# A nanobody against an acyl carrier protein

The target was an acyl carrier protein from Alphaproteobacteria.

Target sequence: MKAKIREIVAKTVELPGGIDRLTDTSDLYEAGMTSFGSVQLMLALEEAFDVEFPERMLNRKLFSSLATISAALEELAPAGAEG

Starting nanobody, numbered sequentially along the chain: QVQLQESGGGLVQPGGSLRLSCAASGFTSDRFVLSWVRQAPGEGREWVSSISWSTGTTWYADSVKGRFTIARDNVKNTLYLLMDSLKSDDTAVYYCAKLDLVGGPPQFLYWGQGTQVTVSS

Folding the sequences together gives this model.
């Protein structure tokens, strides 16, 4: 899951220095992701994982790191849907 | 065919308020993001605000946060931008635009013709 998320972030958001220097808990906004970048990332993630983020998840904290994104996607992806 | 048409622009004094509308049609689903983007004279386009059509979740540029409110009316298929505490820096043509995927990062593919907002003392 996190490898796929990392790929999507790299393709969607222009980060100075790229994604490879970031850990799973590194703050994406501090790395250069803009507020508009988070809108783009939301759409890309929803398309790739075939989910729709509920409004209460769609805040600054959701897109703050690969770890928070991964946790949100795991919550939305029921065990039956994966397998 | 996606069609977007802005209205509601005009001349307003600093500190004033204005509400823009964007009539939107030609959508096949409600899973999309509509946005306001503005362009001041002699400058590039600046993203202002976005809303998820299906969930109503909103995003704002730092320059307008706390002053502007984006909203939608699903029944009328209309996007709004309520602008308060207007400043001269807000003077621009305001465009309604649809953010969409084209096999890469989401981009603005559909644009309205724009509506002029002028903030002048």
């Amino acid at each position: 899951m996190k490898a796929k998320i990392r790929e999507i972030v790299a393709k969607t958001v222009e980060l100075p220095g790229g994604i490879d220097r970031l850990t799973d808990t590194s703050d994406l906004y501090e790395a250069g992701m803009t507020s508009f970048g988070s809108v783009q990332l939301m759409l890309a993630l929803e398309e790739a994982f075939d989910v729709e983020f509920p409004e209460r998840m769609l805040n600054r904290k959701l897109f703050s790191s690969l770890a928070t994104i991964s946790a949100a996607l795991e919550e939305l992806a029921p065990a039956g849907a994966e397998g | 065919q996606v069609q977007l048409q802005e209205s509601g622009g005009g001349l307003v004094q600093p500190g004033g308020s204005l509400r823009l509308s964007c009539a939107a049609s030609g959508f096949t689903s409600d899973r999309f993001v509509l946005s306001w983007v503005r362009q001041a004279p002699g400058e590039g386009r600046e993203w202002v605000s976005s809303i998820s059509w299906s969930t109503g979740t909103t995003w704002y540029a730092d320059s307008v946060k706390g002053r502007f409110t984006i909203a939608r009316d699903n029944v009328k298929n209309t996007l709004y931008l309520l602008m308060d505490s207007l400043k001269s820096d807000d003077t621009a043509v305001y465009y309604c635009a649809k953010l969409d995927l084209v096999g890469g990062p989401p981009q603005f593919l559909y644009w309205g013709q724009g509506t002029q907002v002028t903030v002048s003392s």

Computation, not experiment, underlies every structure and every effect on binding described here.

## Trial 1: R31T

R31T replaced the binder's Arg31, in CDR1, which hydrogen-bonded to the backbone of target Val51. With this change, predicted affinity fell. The variant could not be placed reliably on the target, perhaps because threonine lacked arginine's reach and charge. The starting sequence remained the working design.

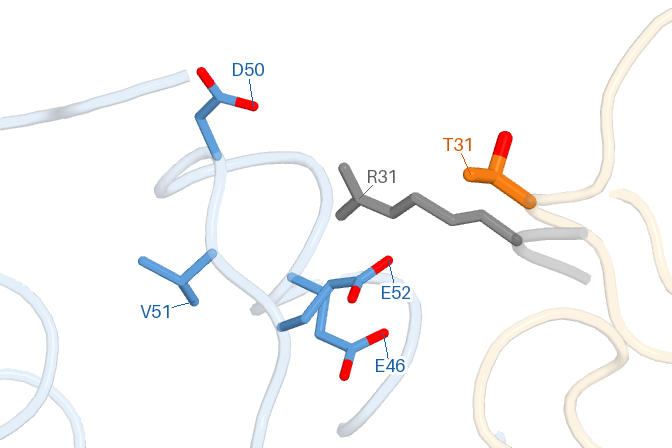
R31T near target Glu46, Asp50, Val51 and Glu52, with the old side chain gray, the new one orange and target residues blue. Dashes in these pictures mark polar contacts in a single prediction; only those that persist from model to model count as bonds in the text.

## Trial 2: P106Q

P106Q altered a CDR3 proline that lay against target Gln40 and Leu43 and made a backbone hydrogen bond to Gln40. The change weakened modelled binding and was dropped. No dependable binding arrangement emerged, suggesting that the rigid ring had helped shape the loop.

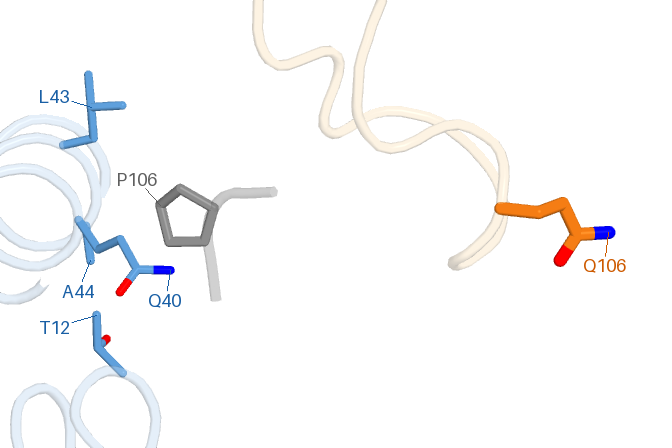
P106Q laid onto the earlier design's pose, with target Thr12, Gln40, Leu43 and Ala44.

## Trial 3: L101A

L101A shortened a CDR3 leucine that only grazed target Leu43, Ala44 and Glu47. The predicted effect was favorable. Ala101 packed against Leu43 and Glu47, while binder Leu99 gained contact with target Val39, and binder Pro106 with target Thr12. The smaller side chain probably let the loop settle closer to the target's helix. L101A entered the working design.

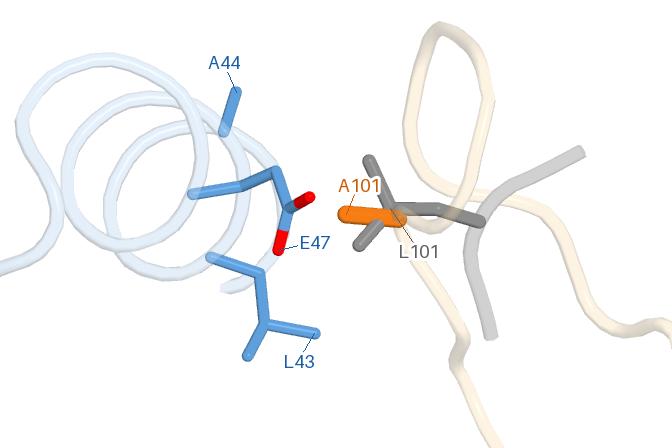
L101A beside target Leu43, Ala44 and Glu47.

## Trial 4: R31L

R31L removed the binder arginine, which now formed a salt bridge with target Asp50 as well as its bond to the Val51 backbone. There was reason to expect much weaker binding, and the change was discarded. The variant's placement was uncertain, but a hydrocarbon side chain could have supplied neither polar interaction.

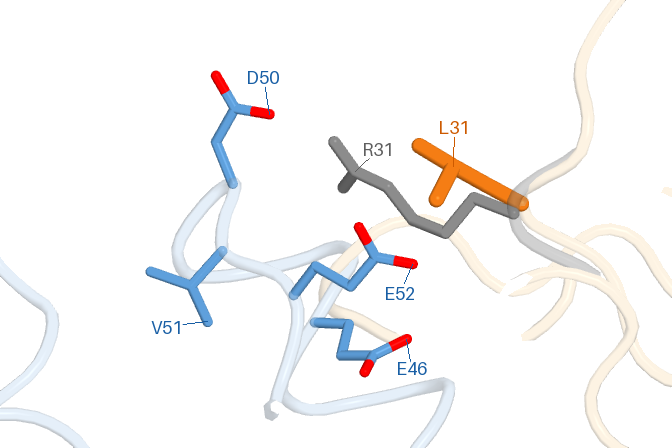
R31L laid onto the earlier design's pose, with target Glu46, Asp50, Val51 and Glu52.

## Trial 5: S54D

S54D changed a CDR2 serine that hydrogen-bonded to target Glu52. With aspartate there, computed affinity dropped. Asp54 still touched Glu52, but repulsion between the neighboring negative charges had probably replaced the hydrogen bond's attraction. Binder Leu99 also lost contact with target Val39. Serine was retained.

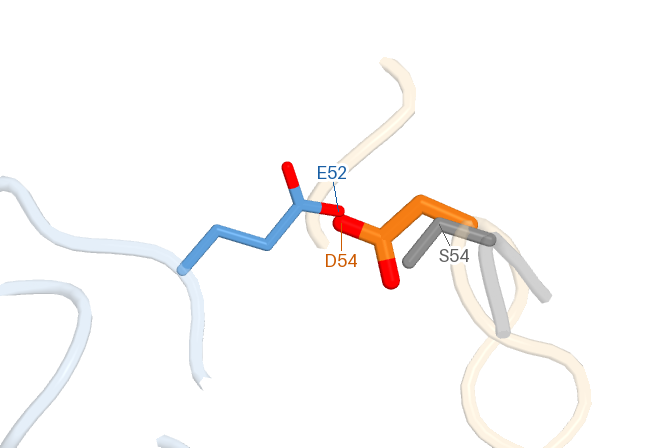
S54D beside target Glu52.

## Trial 6: P106Y

P106Y put an aromatic side chain in place of binder Pro106, then nestled against target Thr12, Gln40, Leu43 and Ala44, with its backbone bonded to Gln40. The change was predicted to weaken binding and was set aside. As with glutamine, no trustworthy complex resulted. Greater bulk apparently could not substitute for proline's shape.

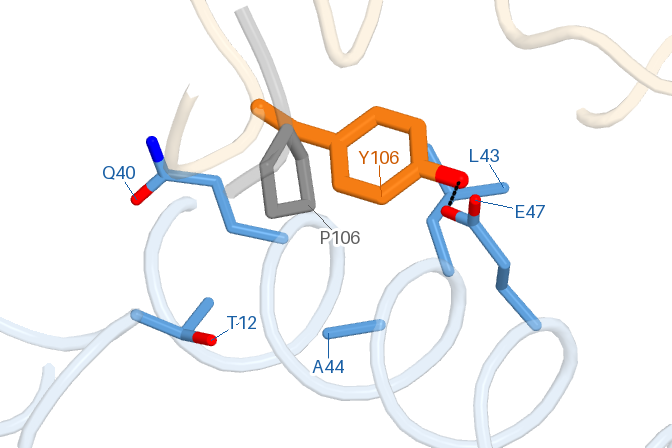
P106Y with target Thr12, Gln40, Leu43, Ala44 and Glu47.

## Trial 7: T55L+T57V

T55L+T57V replaced two CDR2 threonines. Thr55 brushed target Glu52, Phe53, Glu55 and Leu58, and Thr57 rested on Leu58. The pair was computed to favor binding. Binder Leu55 packed against target Glu55, and binder Val57 against both Glu55 and Leu58. Nonpolar side chains plausibly suited the target's leucine and the hydrocarbon portion of its glutamate, although neither change was tested alone. Both joined the working design.

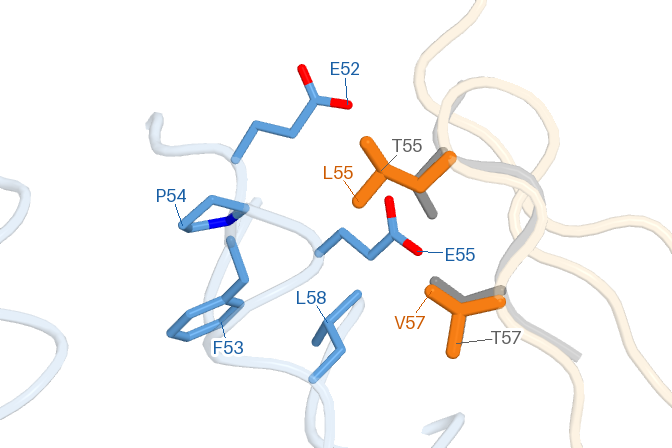
T55L+T57V with target Glu52, Phe53, Pro54, Glu55 and Leu58.

## Trial 8: P106S

P106S substituted a small polar residue for binder Pro106, which contacted target Thr12, Gln40 and Ala44 and kept its backbone bond to Gln40. Weaker binding was to be expected from this variant. Ser106 merely skimmed Gln40, so the loss of the ring's packing and stiffness was a likely cause. Proline stayed.

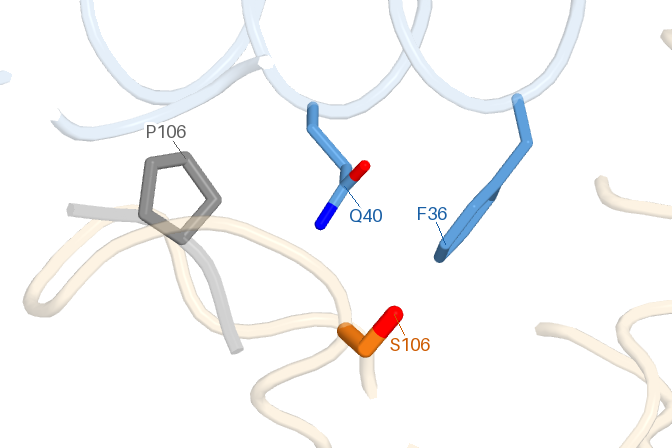
P106S with target Phe36 and Gln40, the old binder laid onto the new pose.

## Trial 9: S52L

S52L enlarged a CDR2 serine that had no lasting contact with the target. With leucine there, predicted affinity rose sharply. Leu52 itself only lightly touched target Met42 and Leu58. Elsewhere, binder Arg31 gained a salt bridge to target Glu46 and a hydrogen bond to the backbone of target Phe53, and the backbone of binder Gly103 bonded to target Glu47. The benefit may therefore have been largely indirect, through an adjustment in how the binder sat. S52L was carried forward.

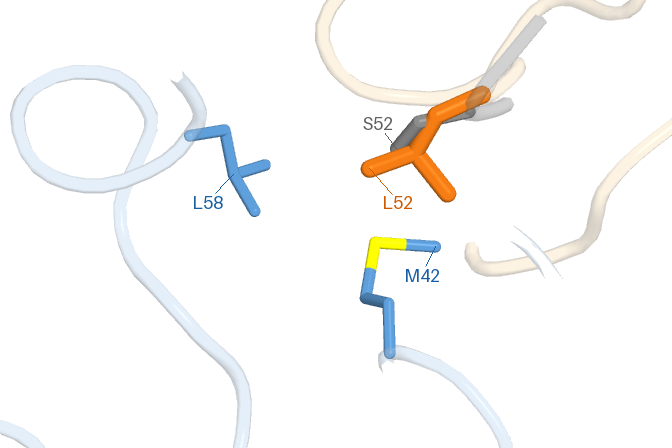
S52L near target Met42 and Leu58.

## Trial 10: R31K+V57K

R31K+V57K introduced two lysines. Binder Arg31 had formed salt bridges with target Glu46 and Glu52, leaned on Glu52 and bonded to the Phe53 backbone; binder Val57 had rested on target Leu58. Together the changes greatly weakened modelled binding, and neither was kept.

Lys31 retained the Glu46 bridge and the Glu52 packing but lost the other links. Lys57 still touched Leu58 and bonded to its backbone, and binder Leu52 gained packing with target Met42. Binder Ala101 and Gly103, however, lost their contacts with target Glu47. Lysine probably could not engage as many partners as arginine's broad guanidinium group, but the two changes' effects could not be separated.

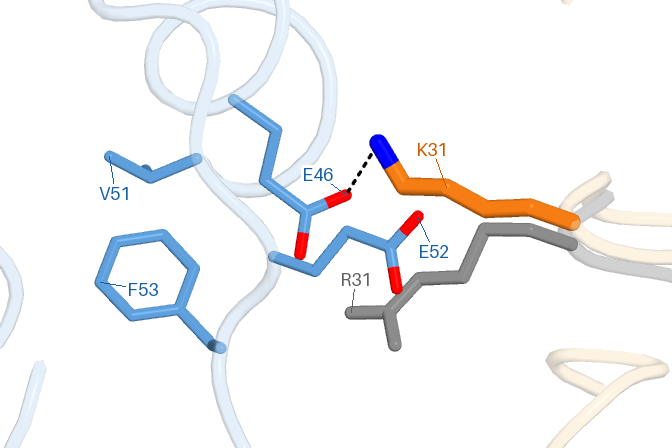
R31K with target Glu46, Val51, Glu52 and Phe53.

## Trial 11: P106A

P106A exchanged the ring of binder Pro106, seated on target Gln40, Leu43 and Ala44, for a methyl group. The prediction was unfavorable, and proline remained. Ala106 touched Gln40 and Leu43 and made a backbone hydrogen bond to Gln40, while binder Leu99 reached target Val39. Yet the Ala44 contact vanished, as did that of binder Ala101 with target Glu47. Even a small nonpolar substitute seemed unable to hold the loop as proline did.

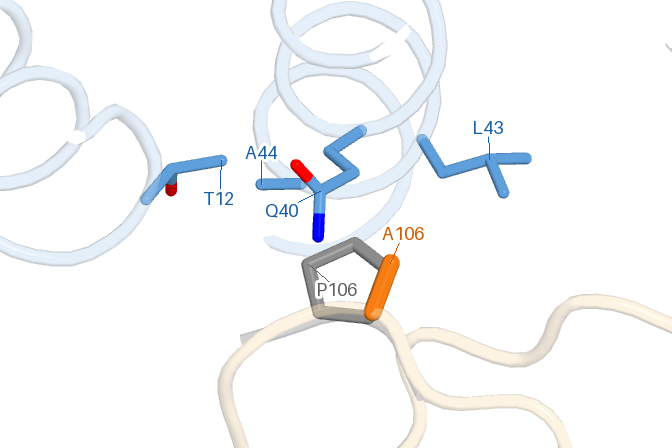
P106A with target Thr12, Gln40, Leu43 and Ala44.

## Trial 12: R31L

R31L was tried again, with binder Arg31 now engaging target Glu46, Glu52 and the Phe53 backbone. There were grounds to expect far weaker binding. Leu31 lay against both glutamates without salt bridges or the backbone bond, and binder Gly103 lost its bond to target Glu47. New packing of binder Val33 and Leu52 against target Val39 and Met42, respectively, apparently could not offset these polar losses. Arginine was kept.

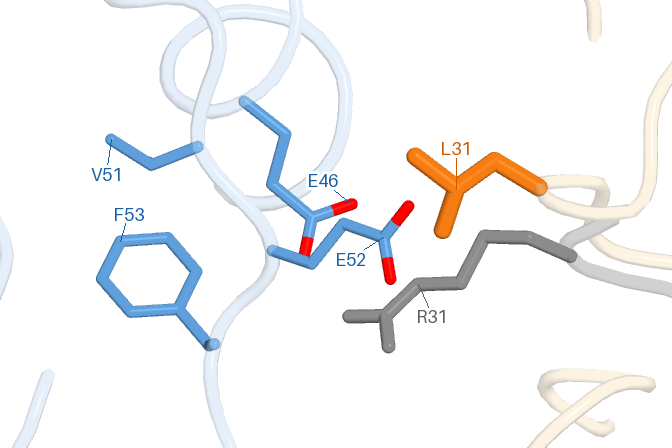
R31L with target Glu46, Val51, Glu52 and Phe53.

## Trial 13: Q107R

Q107R added a positive charge at a CDR3 position lacking any persistent target contact. Predicted affinity stayed about where it was. Arg107 found no steady partner either, which probably explained the result. Binder Leu99 and Pro106 picked up target Val39 and Thr12, respectively, while binder Gly103 lost its bond to target Glu47. The change was not adopted.

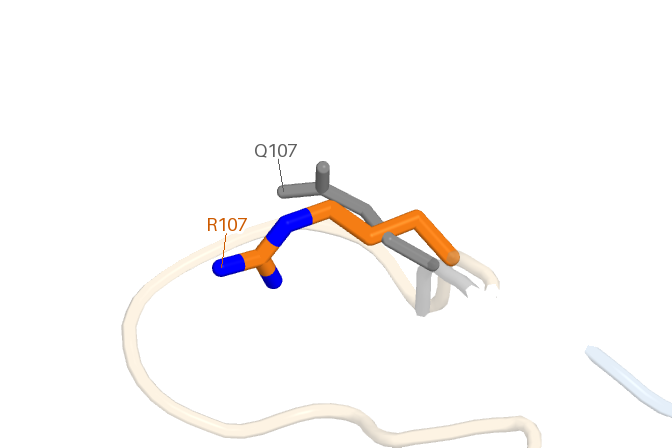
Q107R, with no target residue near enough to be drawn.

## Trial 14: S50N

S50N lengthened a CDR2 serine in glancing contact with target Val39. The change weakened computed binding and was rejected. Asn50 made only marginal contact with target Phe36 and Val39, and the contacts did not explain the decline.

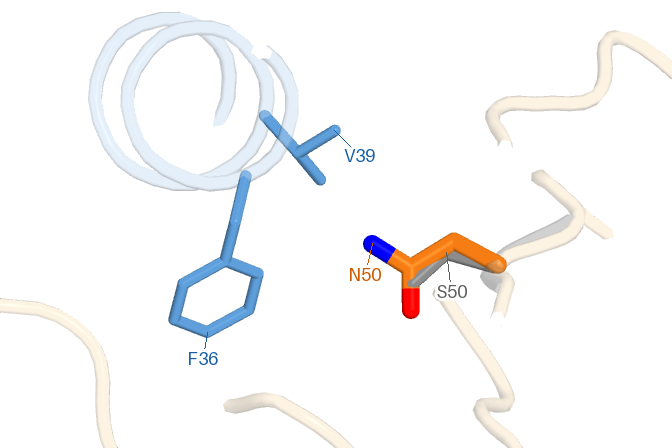
S50N near target Phe36 and Val39.

## Trial 15: G103N

G103N gave a side chain to the CDR3 glycine whose backbone bonded to target Glu47. The predicted effect was essentially neutral. Asn103 made no stable target contact, binder Ala101 lost Glu47, and binder Pro106 traded target Leu43 for Thr12. The Glu47 contacts thus appeared dispensable. The working design kept glycine.

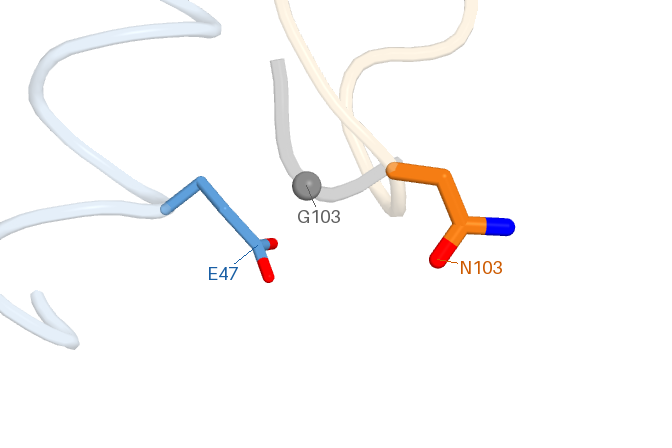
G103N near target Glu47.

## Trial 16: V102I

V102I extended a CDR3 valine that just reached target Glu47. Binding was expected to be neither appreciably stronger nor weaker. Ile102 had no consistent target contact, and binder Ala101 and Gly103 both disengaged from Glu47, again suggesting that this part of the interface contributed little. Valine stayed.

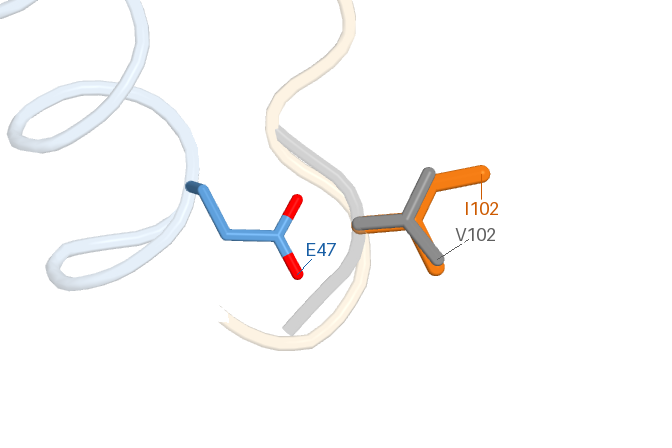
V102I near target Glu47.

## Trial 17: L55I+P106H

L55I+P106H changed binder Leu55, which lay against target Glu55, and binder Pro106, which sat on target Gln40, Leu43 and Ala44. With both changes, modelled affinity fell, and neither was retained. Ile55 preserved its contact, whereas His106 held none steadily. Binder Leu99 gained target Val39, and binder Gly103 lost target Glu47. Earlier trials made the missing proline the likelier cause, though this pair did not isolate it.

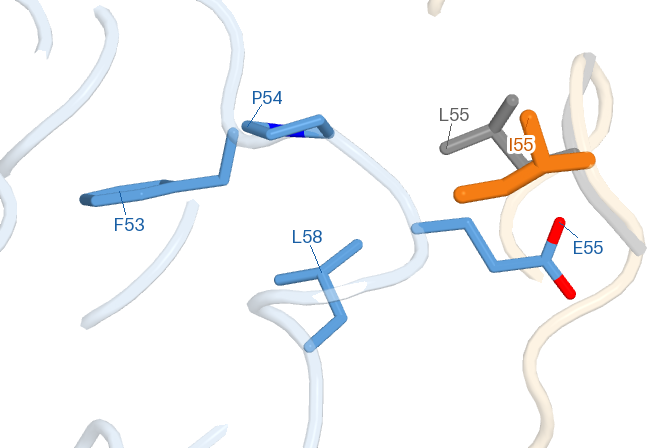
L55I with target Phe53, Pro54, Glu55 and Leu58.

## The resulting design

The best design carried S52L+T55L+T57V+L101A. It was predicted to bind far better than the starting nanobody, and its interface was modelled with confidence.

Final sequence: QVQLQESGGGLVQPGGSLRLSCAASGFTSDRFVLSWVRQAPGEGREWVSSILWSLGVTWYADSVKGRFTIARDNVKNTLYLLMDSLKSDDTAVYYCAKLDAVGGPPQFLYWGQGTQVTVSS

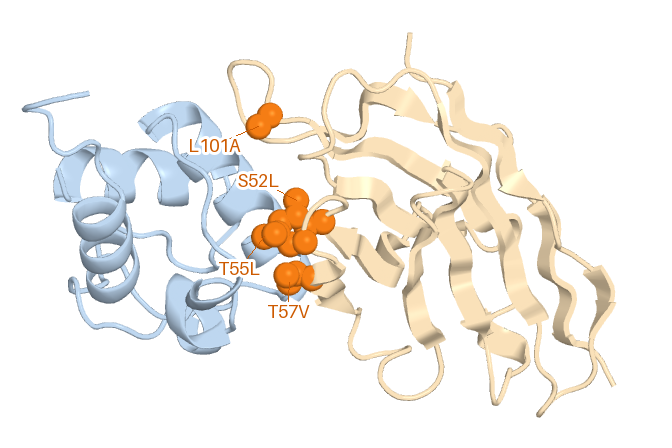
The whole final complex, with the target pale blue, the binder pale orange and side chains differing from the start as orange spheres.

## What the target wanted from a binder

The predictions favored nonpolar cover for the target's helical surface around Phe36, Val39, Met42 and Leu43. Binder Val33, Trp47, Trp59, Leu99 and Phe108 supplied it, though none was varied. In CDR3, they preferred alanine to leucine at 101, and proline to every substitute tried at 106, against target Gln40, Leu43 and Ala44.

At the target's acidic Glu46 and Glu52, they favored binder Arg31, which could bridge both carboxylates and bond to the nearby backbone. In CDR2, they favored leucine at 52 and the aliphatic pair Leu55 and Val57, facing target Glu55 and Leu58.

They argued against replacing binder Arg31 or Pro106, placing asparagine at binder position 50, or setting a negative charge at binder position 54 beside target Glu52. The changes tried at binder positions 102, 103 and 107 made little predicted difference.